# A helical minibinder against the lichenan-specific phosphotransferase IIA component

The starting design is a 64-residue minibinder that lays two helices against a helical face of its target, the lichenan-specific phosphotransferase enzyme IIA component from the Terrabacteria group.

Target sequence: MAEEESMELISFGIVASAGQARSLAMEAIAQAREGDIEGARKTLEESREVGLQAHDEQTKLLSREASGDHVPVDVLLVHAQDHLMTSMLCQDLAEEIIALHERIAAK

Starting design: MFTEEDAERLEDRARRQFNIHIRIWERVGEENPELRELAEDEIEELREQMEFFVEEIRAVLEAQ

Structure prediction before any mutation:
Amino acid sequence: MAEEESMELISFGIVASAGQARSLAMEAIAQAREGDIEGARKTLEESREVGLQAHDEQTKLLSREASGDHVPVDVLLVHAQDHLMTSMLCQDLAEEIIALHERIAAK
Amino acid sequence: MFTEEDAERLEDRARRQFNIHIRIWERVGEENPELRELAEDEIEELREQMEFFVEEIRAVLEAQ
């Protein structure tokens, strides 16, 4: 496989995992809104586990660079990294919102 | 107690974070004409995400 095709697969993998993590975070909020706090927290935990897959791909790139094998940066990789970072923001916001629903339900 | 003022603060924080990413993509599209369409798509997606979380924050206030 050409180097450019390999980098595209890595970038697409990061986008896919980040998107899945974001979708699970949004689903967790819906569960909490409907009163299922335990389900919401389990779904958010699943979101964070999926997000770690995207982070693992990023770590492989960092390890490659550290070993002297320069990793080319292109717009597709930048796009993938932005999806990873915004999915983490979505997860953090979801955690806050779930905690608020838990507080309301406890009354 | 989660107040209207609390909701506004959390909403403002969420908007600031998403707008940082939106501004980055605006810059990418401005400086790289070949990426303008990709940047516009990313910006729209970020705005949709931002509004989703803002609406969910307000839903907590309404449920109280």

On the binder's first helix, Ala14, Gln17 and Phe18 cover target Leu89 and Leu93, while His21 and Trp25 hydrogen-bond to target Asp82. The second helix runs from target Val75 and His79, past Met26 and Ile29, to Leu100 and His101. All structures and binding effects described here come from computation, not experiment.

Each variant is made from, and compared with, the best design so far, called the template. Residues belong to the binder unless identified as the target's.

## The second helix

The first swap, F53Q, replaces a ring nestled among target Met26, Ile29, Cys90 and Leu93. Predicted affinity falls sharply, and the binder can no longer be placed reliably. A polar amide is probably a poor substitute for an aromatic ring in this nonpolar pocket.

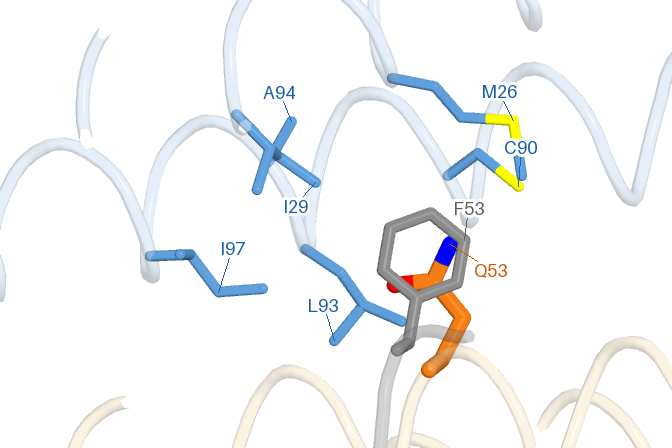
F53Q, with the old side chain in gray, the new one in orange, and target residues including Met26, Ile29, Cys90 and Leu93 in blue. In every panel, a dashed line is a polar contact in that particular model; the discussion ignores those that don't recur across predictions.

The next variant combines E42D and A63L. Glu42 hydrogen-bonds to target His79 and His83 but lies near the like-charged target Asp82, and Ala63 grazes target Ile104. Computed binding goes up, and both swaps enter the template. Asp42 keeps the bond to target His79 without the close approach of charges, while Leu63 only brushes target His101 and Ile104. Elsewhere, Phe18 reaches target Cys90 and Glu45 loses its salt bridge to target Arg22. Reduced repulsion may contribute, but neither swap can be credited separately.

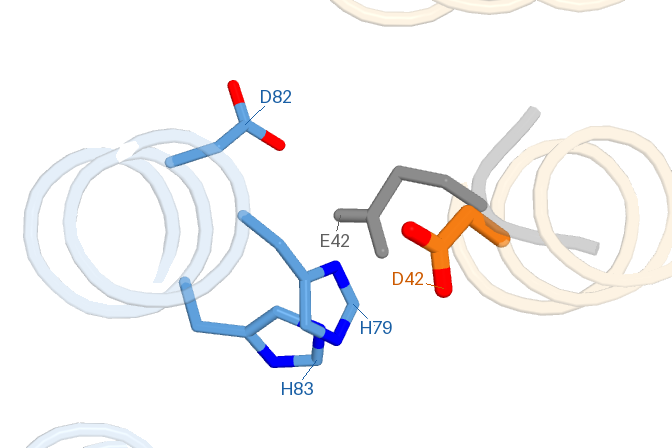
E42D beside target His79, Asp82 and His83.

A59I enlarges a residue that scarcely reaches target Arg33. Predicted affinity rises, and the swap is carried forward. Ile59 rests against the arginine, plausibly covering the nonpolar stretch of its side chain.

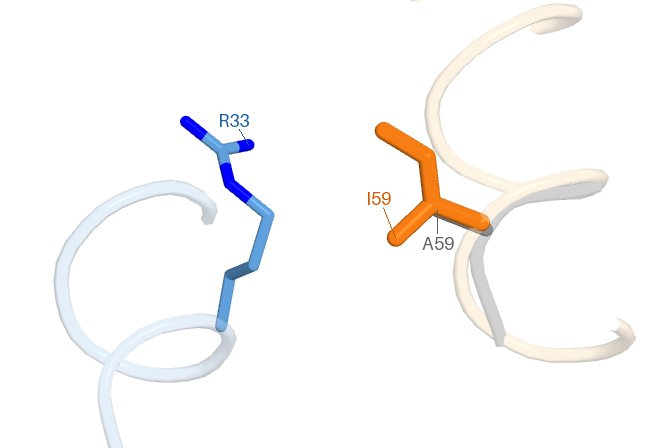
A59I beside target Arg33.

## The rim of the interface

R13Y removes an arginine that forms a salt bridge with target Glu96. Computed binding is essentially unchanged, so the template keeps Arg13. The tyrosine leans on target Leu93 instead, apparently trading an ionic contact for packing of similar worth.

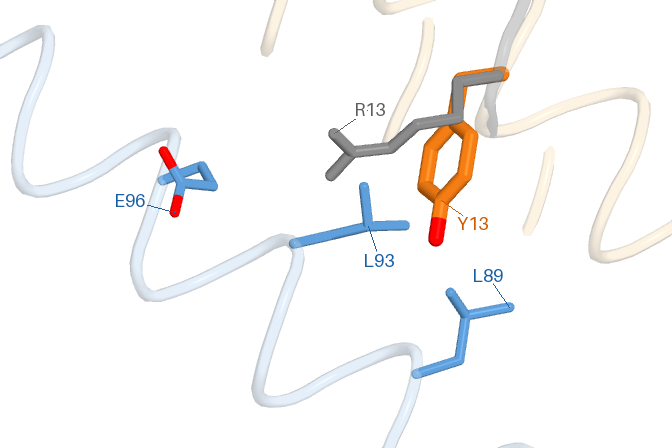
R13Y with target Leu89, Leu93 and Glu96.

E62A shortens a side chain that has no lasting contact with the target. Predicted affinity holds level, and the swap is not retained. Alanine makes no stable contact either, consistent with a position outside the interface.

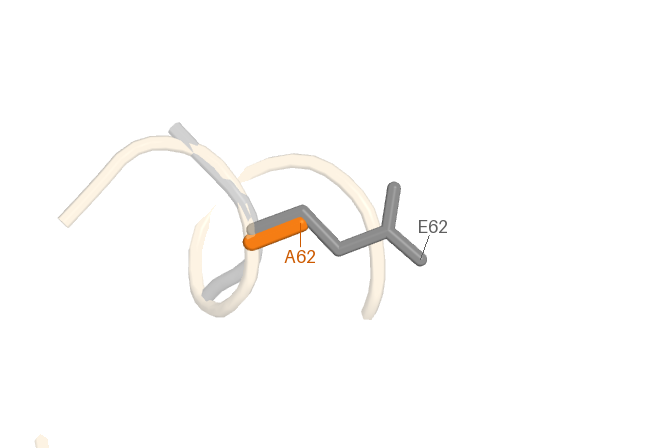
E62A, with no target residue near enough to be drawn.

D42T and Q64W come together. In the current template, Asp42 hydrogen-bonds to target His79 and His83, and the terminal Gln64 touches target Ile104. The pair is computed to be about neutral and is set aside. Thr42 touches target His79 without those bonds, whereas Trp64 spreads over target Leu100, Arg103 and Ile104 and gains a backbone hydrogen bond with target Lys107. Phe18 leaves target Cys90, and Gln49 leaves target Met26. Gains and losses may cancel, or neither swap may matter much.

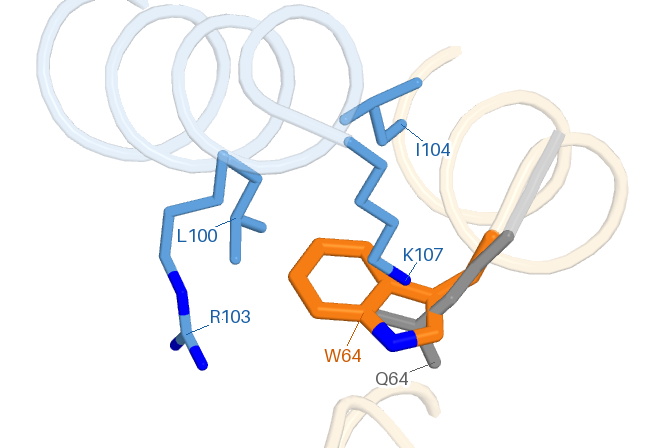
Q64W with target Leu100, Arg103, Ile104 and Lys107.

## The aromatic residues and their neighbors

F53I puts a branched aliphatic side chain where the ring meets target Met26, Ile29, Cys90 and Leu93. Predicted affinity is lower. Ile53 retains only target Leu93 from this set and adds target Ile97, while Gln49 gains target Cys90 and Phe18 loses target Leu93. Hydrophobicity alone seems insufficient without the reach and flat shape of phenylalanine.

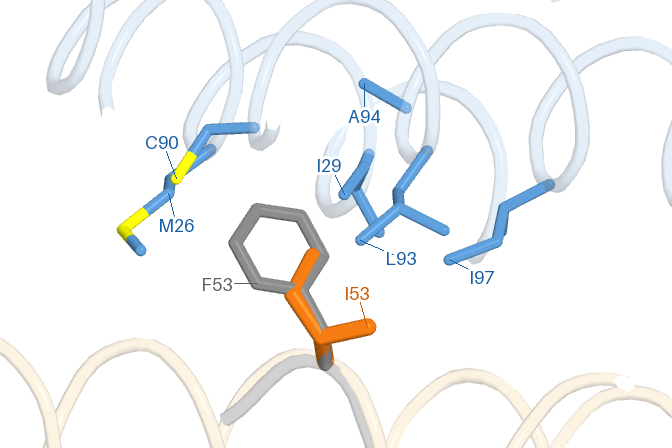
F53I among target Met26, Ile29, Cys90, Leu93 and Ile97.

W25N replaces an indole that lies against target His79 and hydrogen-bonds to target Asp82. Computed binding goes down. Asn25 preserves the hydrogen bond but not the packing, suggesting that the ring's surface matters in its own right. Phe18 also loses target Cys90, and both Gln49 and Phe53 lose target Met26.

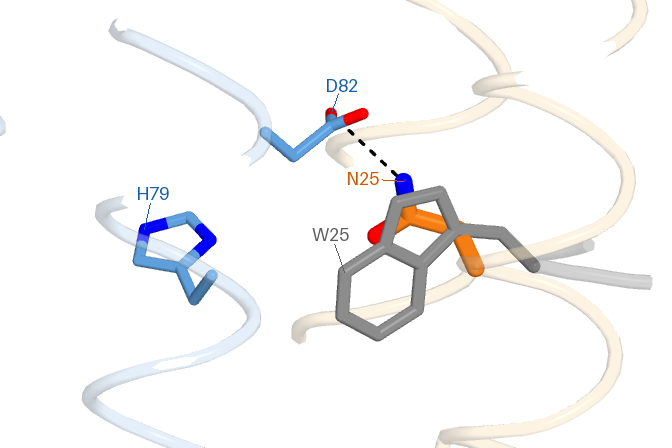
W25N beside target His79 and Asp82.

F52M exchanges the ring covering target Met26 and Ile29 for a flexible thioether chain. The swap is computed to be strongly unfavorable. No dependable bound arrangement emerges, so the new contacts are unknown, but a broad, rigid ring may be needed to cover this patch.

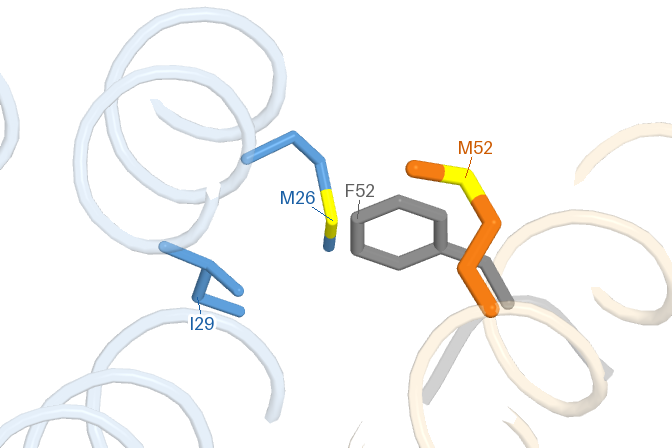
F52M beside target Met26 and Ile29.

V60A trims a side chain that contacts target Leu100 and His101. Predicted affinity falls. Ala60 reaches only the leucine, while Leu10 meets target Glu96 and Asp42 comes close to the negative charge of target Asp82. The smaller side chain probably buries less nonpolar surface.

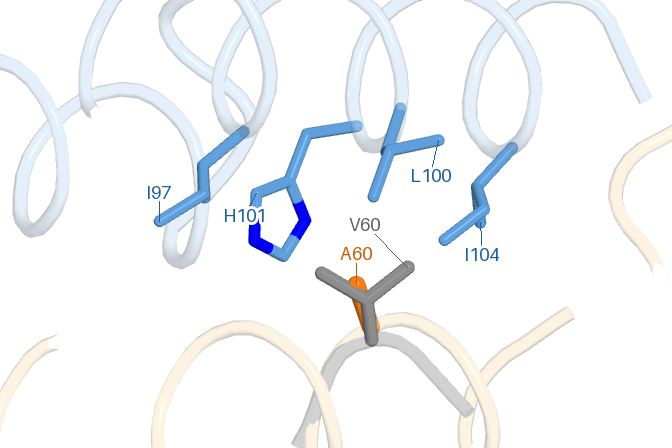
V60A with target Ile97, Leu100, His101 and Ile104.

F53S substitutes a small hydroxyl-bearing residue for the ring held by target Met26, Ile29, Cys90 and Leu93. Computed binding goes down steeply, and the binder's position becomes uncertain. Serine presumably supplies neither the volume nor the nonpolar surface that the pocket accommodates.

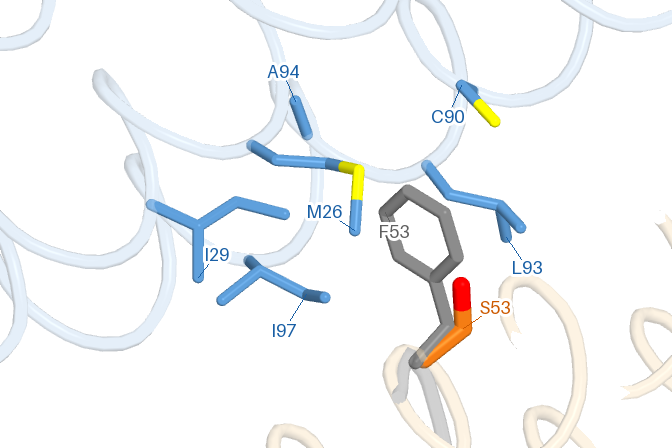
F53S among target Met26, Ile29, Cys90 and Leu93.

The following variant pairs L38T with L63W. Leu38 sits against target His79, and Leu63 skims target His101 and Ile104. Predicted affinity is much lower. Thr38 has no persistent partner, and Trp63 makes only a glancing contact with target Ile104. Lost packing at position 38 is a plausible cause, although a cost from the bulky tryptophan cannot be excluded.

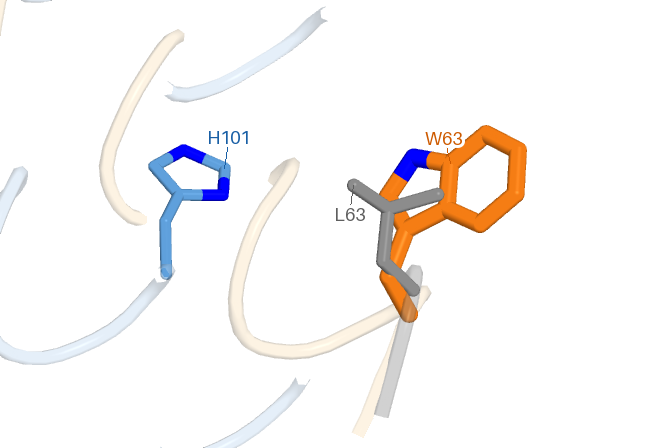
L63W near target His101.

F53V places a short, branched residue at the site bounded by target Met26, Ile29, Cys90 and Leu93. Predicted affinity falls a long way, with no trustworthy model of the complex. Valine is one carbon shorter than isoleucine and fares worse, suggesting that nonpolar bulk counts here. None of the variants in this section changes the template.

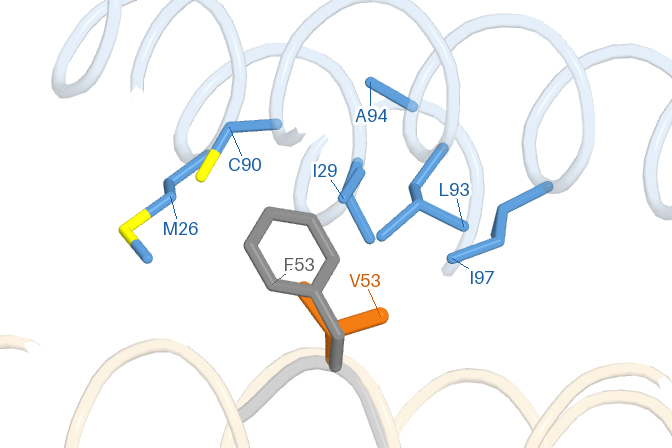
F53V among target Met26, Ile29, Cys90 and Leu93.

## Along the target helix from Val75 to His101

Q49L removes the amide from a position touching target Arg22 and Met26. The swap is computed to be favorable and joins the template. Leu49 contacts target Arg22 and Cys90, and its nonpolar branch probably suits the edge of the hydrophobic pocket. The gain comes even though Phe53 loses target Met26 and Asp42 nears the like-charged target Asp82.

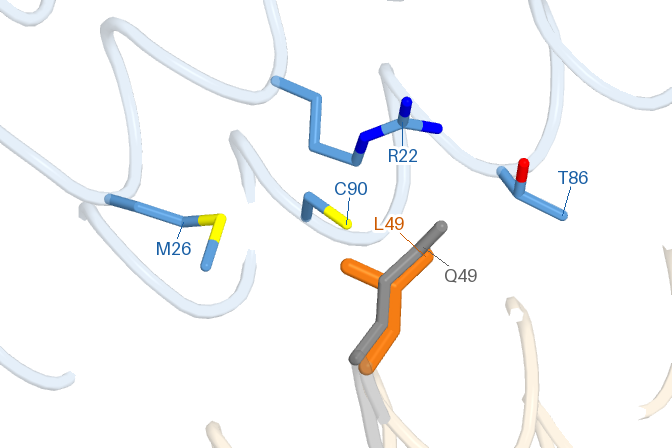
Q49L with target Arg22, Met26, Thr86 and Cys90.

On this new template, R13Y again replaces the salt-bridge partner of target Glu96. There is no appreciable change in predicted affinity, and Arg13 stays. Tyr13 settles against target Leu93 as before, supporting the idea of an even trade.

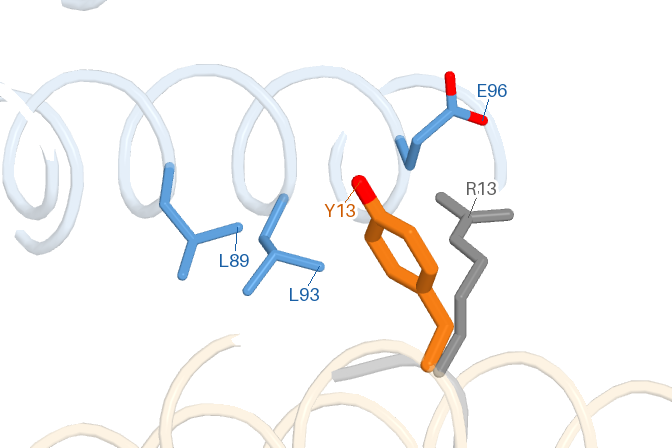
R13Y near target Leu89, Leu93 and Glu96.

Q17M alters a glutamine that lies along target Leu89. Computed binding goes down markedly. Met17 still touches the leucine, but Arg13 loses its salt bridge to target Glu96 and Phe18 parts from target Cys90. The first helix may shift, although these contacts do not explain so large a penalty.

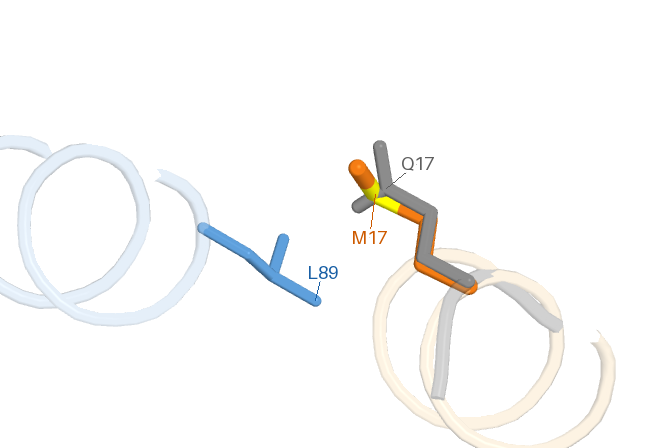
Q17M beside target Leu89.

R13Y and V60A are then combined, affecting the salt bridge to target Glu96 and the packing against target Leu100 and His101. Predicted affinity is lower than the template's. Tyr13 meets target Leu93, Leu10 meets target Glu96, and Ala60 this time keeps both of valine's partners. The single swaps point to V60A as the likely cause, perhaps because alanine fills the space less well even when its partners persist.

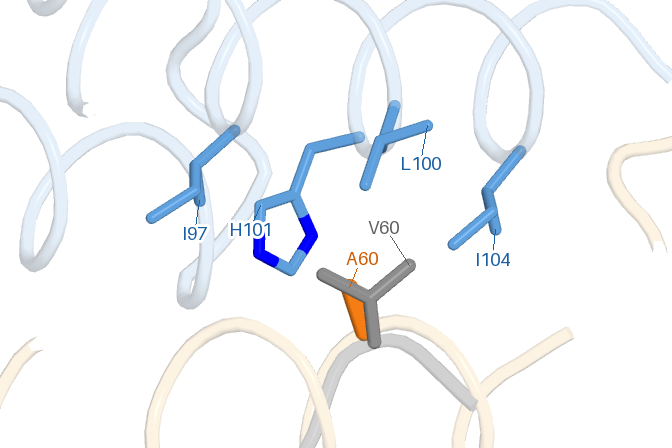
V60A near target Ile97, Leu100, His101 and Ile104.

A14G and Q17S shrink the residues resting on target Leu93 and Leu89, respectively. Together they are computed to be highly unfavorable, leaving no well-defined binding geometry. Both remove packing surface, and glycine may also destabilize the helix, but their effects cannot be separated.

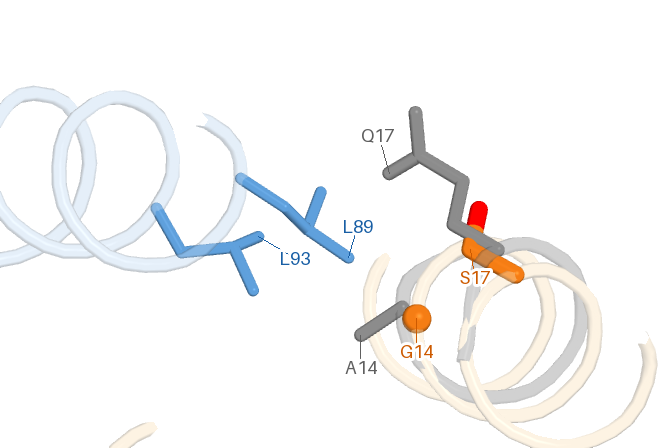
A14G and Q17S with target Leu89 and Leu93.

L35D introduces a carboxylate where leucine touches target Val75, near the start of the second helix. Predicted affinity rises substantially, and the swap is kept. Asp35 still contacts the valine, while Trp25 gains target Val75 and Val78 and Leu38 also reaches target Val75. Aspartate is no natural partner for valine, so the benefit is probably indirect. It may let its neighbors settle closer, or stabilize the helix's amino end, where negative charge is generally welcome.

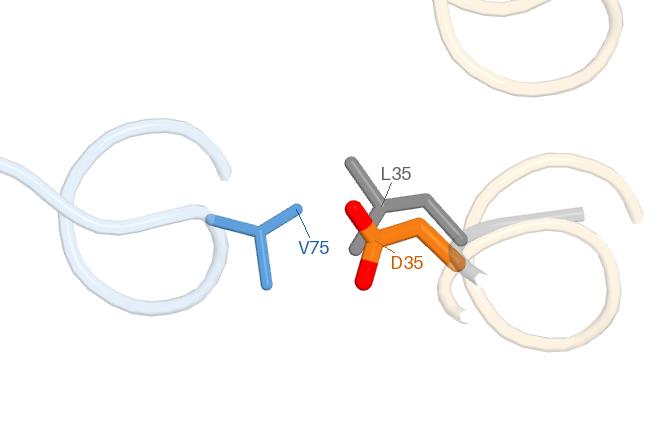
L35D beside target Val75.

## The interface as a whole

The best design carries L35D, E42D, Q49L, A59I and A63L. Its predicted affinity is much higher than that of the starting design, and its interface is modelled with confidence. In this complex, Leu49 also touches target Met26, and Glu45 again forms its salt bridge with target Arg22.

Final design: MFTEEDAERLEDRARRQFNIHIRIWERVGEENPEDRELAEDDIEELRELMEFFVEEIRIVLELQ

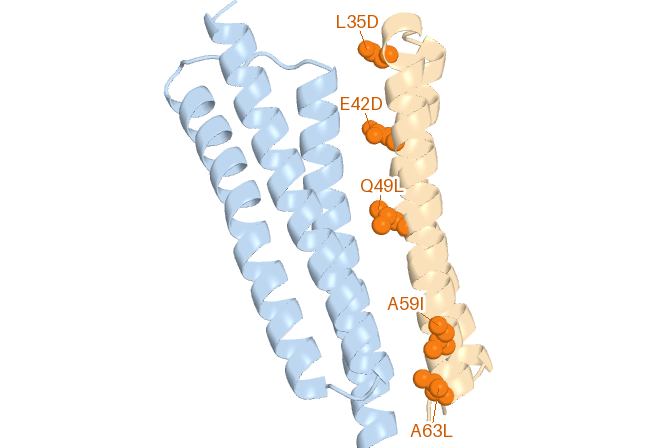
The final complex, with the target in pale blue, the binder in pale orange and the side chains that differ from the start as orange spheres.

Against this target, the predictions favor an aromatic center, with Phe52 over target Met26 and Phe53 among target Ile29, Cys90 and Leu93. They also favor Trp25, which combines broad packing with a hydrogen bond to target Asp82. Around these, branched nonpolar residues do well: Leu49 by target Cys90, Ile59 on target Arg33, and Val60 against target Leu100 and His101. Aspartate is strongly preferred to leucine at position 35, and glutamine to methionine at 17. Ala14, Leu38, Asp42 and Leu63 are reasonable to retain, though the evidence comes only from paired swaps. Positions 13 and 62 tolerate the alternatives tried.

The predictions argue against replacing the rings at 25, 52 and 53 with smaller or polar side chains, trimming Val60, or shrinking positions 14 and 17 together. They also caution against assuming that every residue facing a hydrophobic part of the target should itself be hydrophobic.